Scientist: The target is a CBS domain-containing protein from Paenibacillus, possibly one domain of it: MQIIEVMTRQVQTCQTSDPVEKAAKIMEQGNVGAVPIVDQAGRLTGIMTDRDIVLRGVAKNKDLRMTTCEELMTGEVKCCEPHTEIHEAANMLAQHQIRRLPVVDNQGRLVGICAIGDLAVRDIYINESGEALNQISKGSGTIQ

The starting nanobody, numbered sequentially along its chain, is: EVQLVESGGGLVQAGGSLRLSCVASGITDSNSLMAWYRQPPGNERDWVATIWGGRTFYADSVKGRFTVSRDNAKNTLYLQMNSLEPEDTATYYCWDAANAIWGQGTLVTVSS

Where does it sit?

Colleague: Mainly on target helices bearing A24, M27 and E28, and D50, R51, V54, L55 and V58, plus neighboring loops. All structures and binding effects here are computed and would need checking by experiment.

Scientist: The first trial is T50→R/R55→L/F57→Y/A100→P. In CDR2, T50 touches target V54, R55 pairs with target D50, and F57 rests on target D50, R51 and V54. CDR3's A100 grazes target R65. Will binding be weaker?

Colleague: Yes, much weaker by prediction, with no reliable pose. Losing a salt bridge and putting a charge against valine are plausible causes.

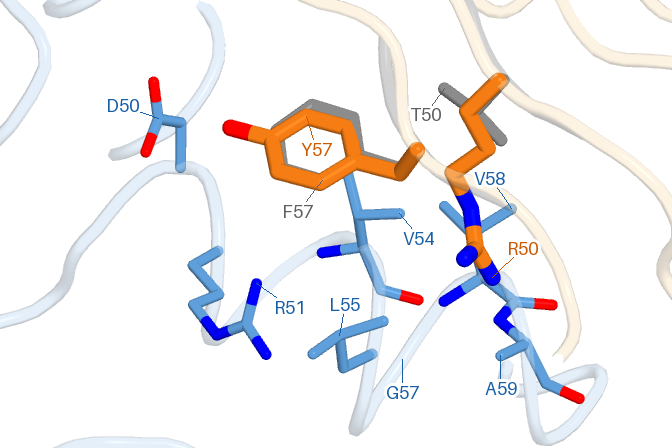
T50→R and F57→Y overlaid on the earlier pose near target D50, R51 and V54, with old side chains gray, new ones orange and target residues blue. The close-ups each come from a single predicted structure, whose polar contacts are dashed; only those that persist from model to model count as bonds in the text.

Scientist: What is the verdict on T50→L/G54→Y/R55→F/W95→Y? CDR2's G54 has no steady partner, and CDR3's W95 lies against target V58.

Colleague: Strongly detrimental in the prediction, and the docking becomes uncertain. Phenylalanine cannot replace the salt bridge to target D50, though any of the four could contribute.

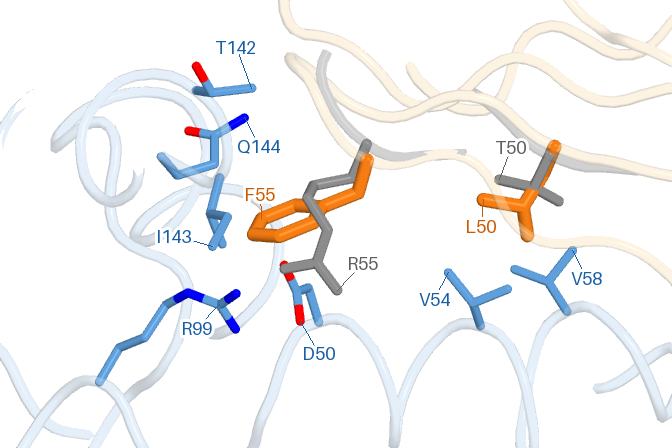
R55→F and T50→L overlaid on the earlier pose near target D50, V54 and V58.

Scientist: Does A100→N alone, at that light contact with target R65, outperform the working design?

Colleague: No, it is predicted to underperform badly, without a settled pose. So marginal a contact doesn't explain that.

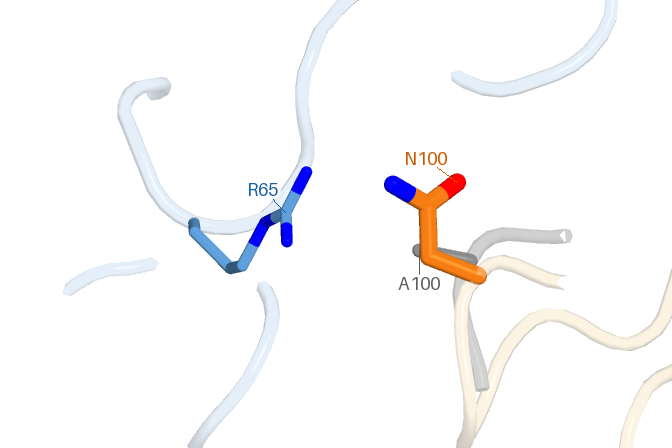
A100→N beside target R65.

Scientist: Should G54→H, at a position without a steady partner, keep, gain or lose binding?

Colleague: It is likely to gain, and becomes the working design. Histidine finds no lasting contact either, so perhaps it influences the loop's shape.

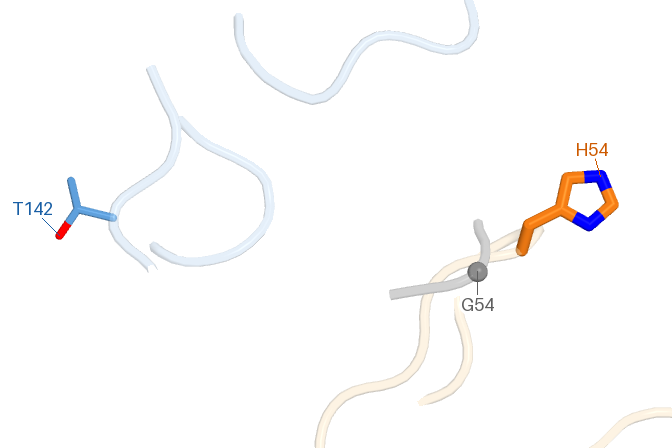
G54→H with target T142.

Scientist: Take S32→Y/L33→F/T50→F/W52→Y. In CDR1, S32 brushes target E28 and L33 touches target V58. CDR2's W52 covers target A24, M27, D50, I53 and V54 and hydrogen-bonds to target E28. Will the target be held less tightly?

Colleague: Yes, far less tightly in the model, which cannot place the binder confidently. Three added rings may crowd the interface.

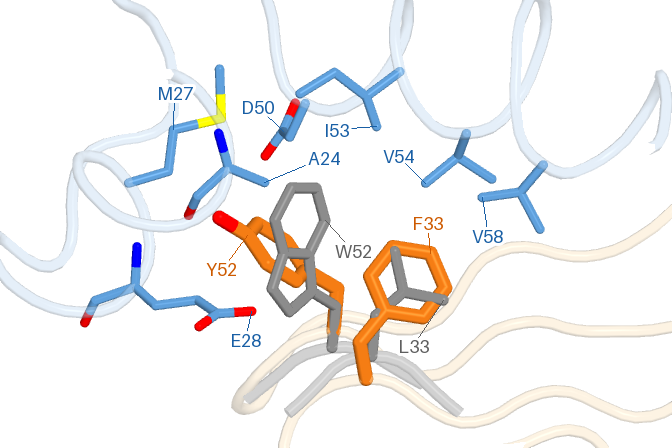
W52→Y and L33→F overlaid on the earlier pose near target M27, E28, V54 and V58.

Scientist: Your verdict on D29→E/N31→F/R55→Y? CDR1's D29 sits near the like-charged target E28, which binder N31 grazes. R55 now hydrogen-bonds to target V32's backbone besides pairing with target D50.

Colleague: Predicted to be very detrimental, with no dependable pose. Glutamate keeps the possible repulsion while tyrosine gives up the salt bridge, which may account for it.

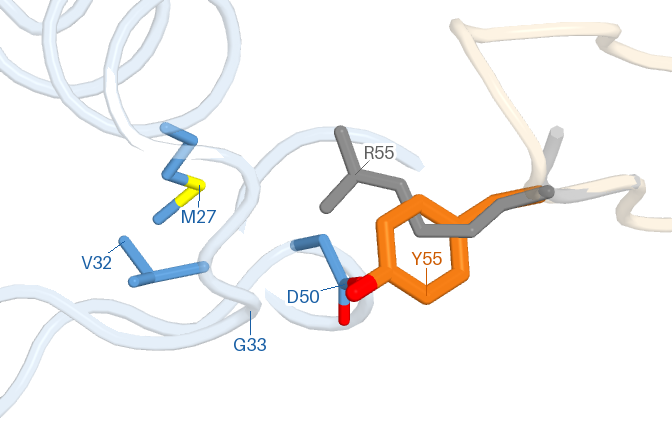
R55→Y overlaid on the earlier pose near target V32 and D50.

Scientist: CDR2's G53 makes no regular contact. Does G53→R beat the working design?

Colleague: No, its predicted binding falls far short, and the pose is unresolved. Arginine may not fit the loop in its present surroundings.

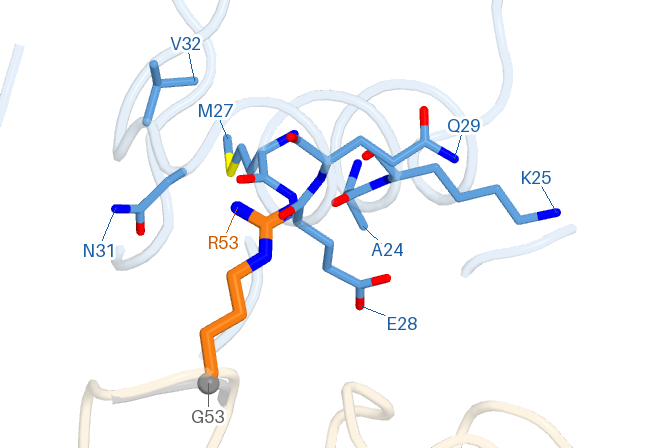
G53→R overlaid on the earlier pose near target M27, E28, N31 and V32.

Scientist: D29→K/S32→N/W52→F changes three residues near target E28, including the broadly packed tryptophan. Is binding expected to hold, rise or fall?

Colleague: It is expected to rise greatly, and all three carry forward. Binder F52 loses target E28 but retains the other packing, N32 settles against that glutamate, and K29 has no steady partner. Relieved repulsion or a better-fitting ring could be responsible; neither is isolated.

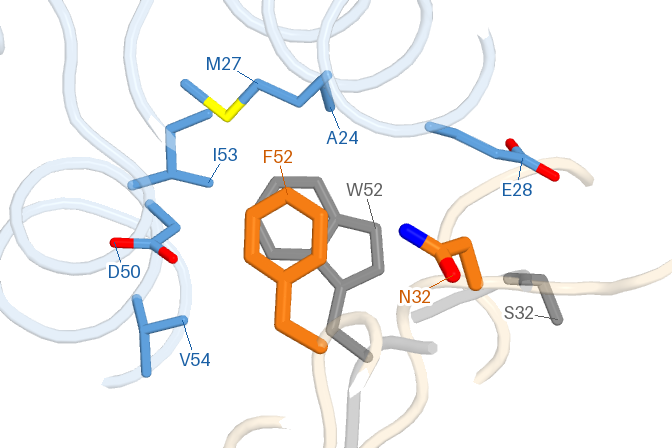
W52→F and S32→N with target A24, M27, E28 and V54.

Scientist: Will N32→Q/L33→K/F52→L loosen binding? These residues meet target E28, V58 and the patch around M27, respectively.

Colleague: Yes, sharply by prediction, leaving no convincing pose. Lysine puts a charge against valine and leucine covers less than a ring, so hydrophobic packing probably suffers.

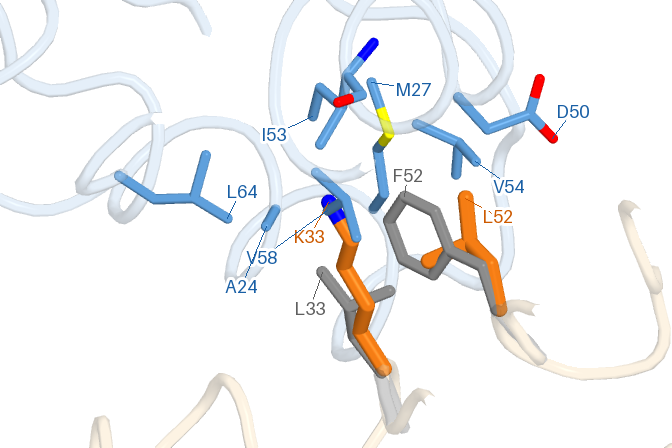
F52→L and L33→K overlaid on the earlier pose near target M27, V54 and V58.

Scientist: And the verdict on N32→G alone, removing a side chain that leans on target E28?

Colleague: Computed to be neutral, so the working design stays. Glycine scarcely reaches target E28, but binder K29 and N31 move against it, with N31 hydrogen-bonding to its backbone. They seem to compensate.

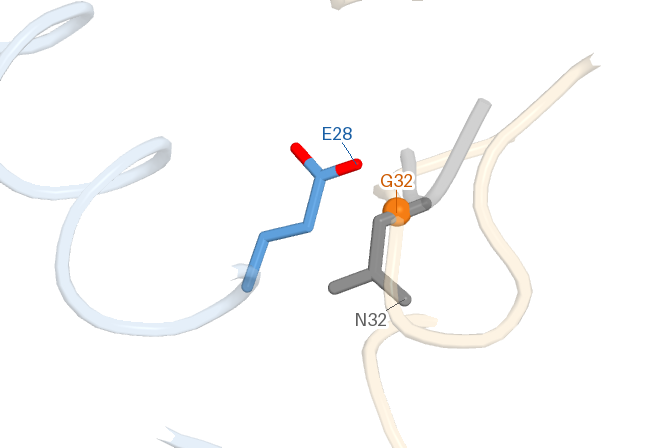
N32→G beside target E28.

Scientist: Does T50→E/F52→V/R55→D do better than the working design? T50 and F52 both touch target V54, and R55 pairs with target D50.

Colleague: No, it is predicted to do far worse, with no clear placement. Two new acids near target D50 probably repel it, and valine offers little covering surface.

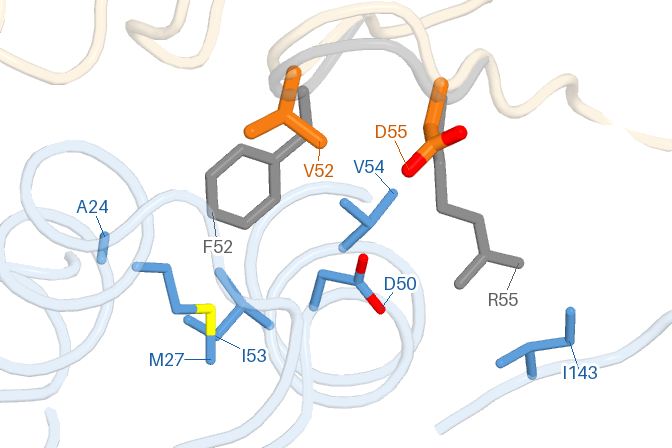
F52→V and R55→D overlaid on the earlier pose near target M27, D50 and V54.

Scientist: Next is N32→G/G53→R/A98→R/A100→N. N32 rests on target E28, G53 has no partner, and CDR3's A98 and A100 skim target E21 and R65. Keep, gain or lose?

Colleague: A predicted gain, and all four enter the working design. Binder R53 forms a salt bridge with target D50, packs against target M27, N31 and V32, and hydrogen-bonds to that N31. Binder R98 pairs with target E28, and N100 rests on target R65. With G32 barely involved, binder N31 again engages target E28. Binder F57 adds target L55, while F52 leaves target I53.

The new salt bridges plausibly help. Yet G53→R and A100→N each fare badly alone on earlier backgrounds, so context appears to matter; the smaller F52 may leave room for arginine.

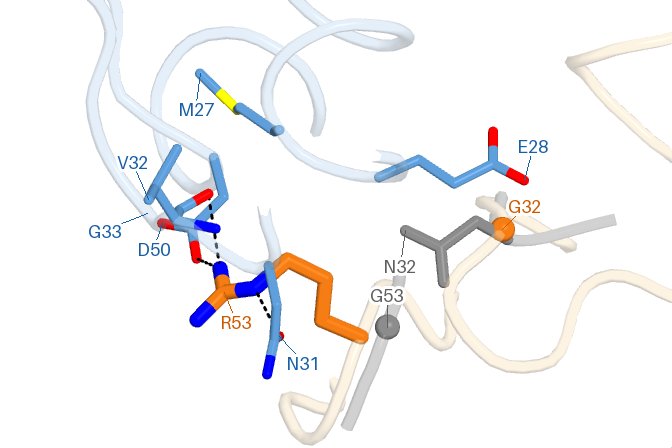
G53→R and N32→G with target M27, E28, N31, V32 and D50.

Scientist: F52→L/R53→Q/F57→T alters that arginine, the ring on target A24, M27 and D50, and the ring on target R51, V54 and L55. Will binding weaken?

Colleague: Yes, the model expects a steep drop and gives no trustworthy pose. Removing two aromatic surfaces and a salt bridge together is probably too much.

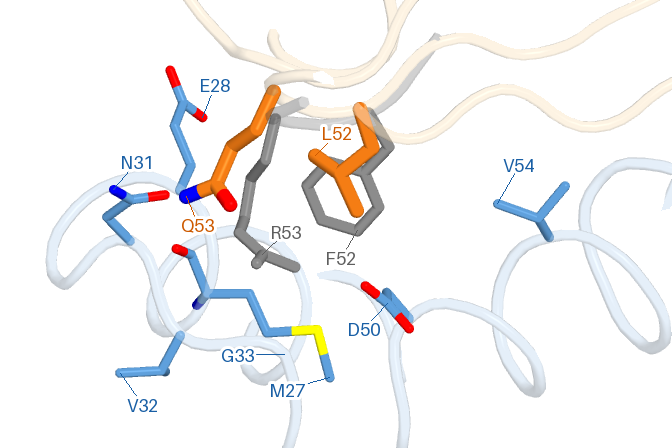
R53→Q and F52→L overlaid on the earlier pose near target M27, N31 and D50.

Scientist: What verdict for N31→V/T50→Q/R53→K/N100→W? The old residues contact target E28, V54, D50 and R65, respectively.

Colleague: Heavily detrimental by prediction, with the docking again in doubt. Valine has no hydrogen-bonding side chain, and lysine keeps arginine's charge without its flat, multi-donor tip, but the blame cannot be assigned.

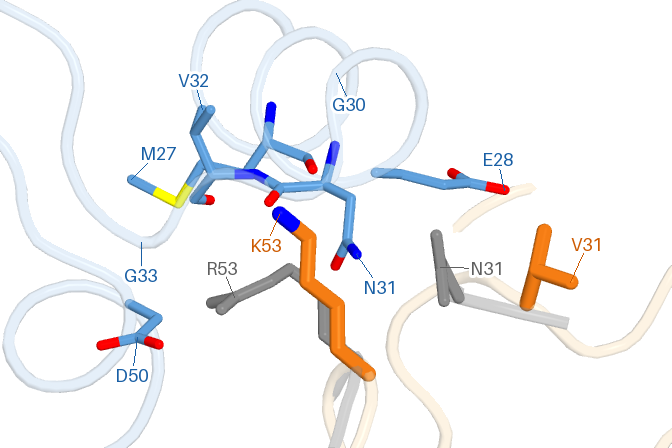
R53→K and N31→V overlaid on the earlier pose near target E28, N31 and D50.

Scientist: Does F57→M, replacing the ring against target R51, V54 and L55, outperform the working design?

Colleague: No, it is predicted to underperform. Methionine reaches the same three residues, while in the framework W47 loses target L55 and Y37 gains packing on target V58. A rigid ring may support this surface better than a flexible chain.

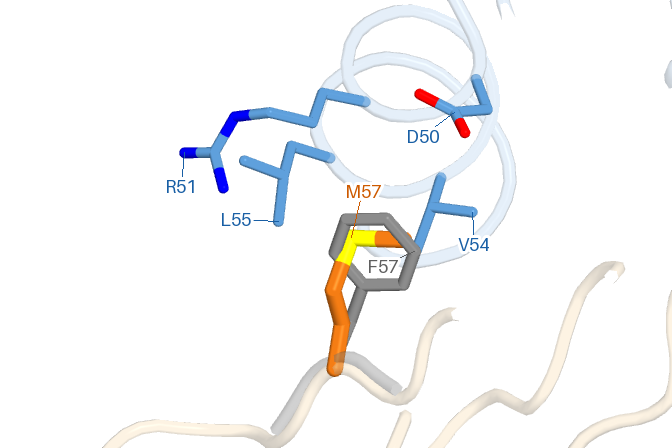
F57→M with target R51, V54 and L55.

Scientist: Consider K29→N/F52→L/R53→L/R55→K. K29 lacks a steady partner, F52 and R53 share target M27, and both arginines pair with target D50, R55 lying close to target R51 too. Is binding kept, gained or lost?

Colleague: Some is likely lost, though a pose survives. Binder K55 preserves its salt bridge and N29 grazes target E28. Binder L52 touches only target D50, and L53 only target N31 and V32. Uncovering target A24 and M27 and dropping one salt bridge probably explain the decline.

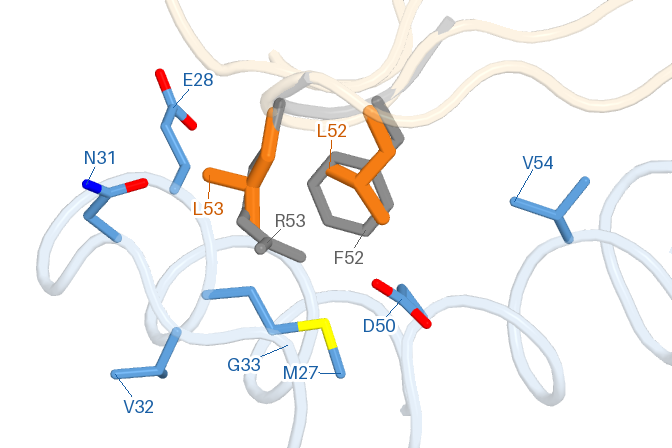
R53→L and F52→L with target M27, N31, V32 and D50.

Scientist: Which design comes out best?

Colleague: The one carrying D29→K/S32→G/W52→F/G53→R/G54→H/A98→R/A100→N, with a confidently modelled interface and much better predicted binding than the start: EVQLVESGGGLVQAGGSLRLSCVASGITKSNGLMAWYRQPPGNERDWVATIFRHRTFYADSVKGRFTVSRDNAKNTLYLQMNSLEPEDTATYYCWDARNNIWGQGTLVTVSS

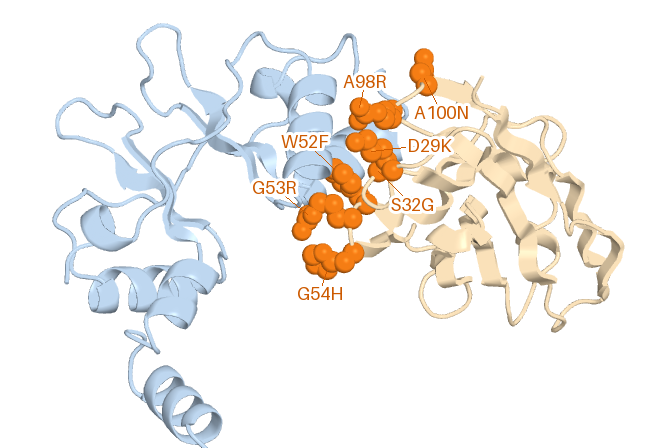
The final complex, target pale blue and binder pale orange, with substituted side chains as orange spheres.

Scientist: So what does this target want from a binder?

Colleague: The predictions favor hydrophobic cover flanked by positive charge. Binder L33, W47, T50, F57 and W95 cover target V54, L55 and V58, while F52 covers target A24 and M27. Phenylalanine looks best at 52 and 57, though only 57 is tested alone. Framework Y37 hydrogen-bonds to target V58's backbone, and R45 makes a backbone hydrogen bond with target N61.

Binder R53 and R55 pair with target D50, R98 pairs with target E28, and binder N31 hydrogen-bonds to that glutamate's backbone. Histidine is favored over glycine at binder position 54, and position 32 needs no side chain.

The predictions discourage acids near target E28 and D50, charged or bulky replacements at binder positions 33 and 50, and losing the positive charge at 55. Those warnings come from combined substitutions, and a residue disfavored in one setting can belong to a better design in another.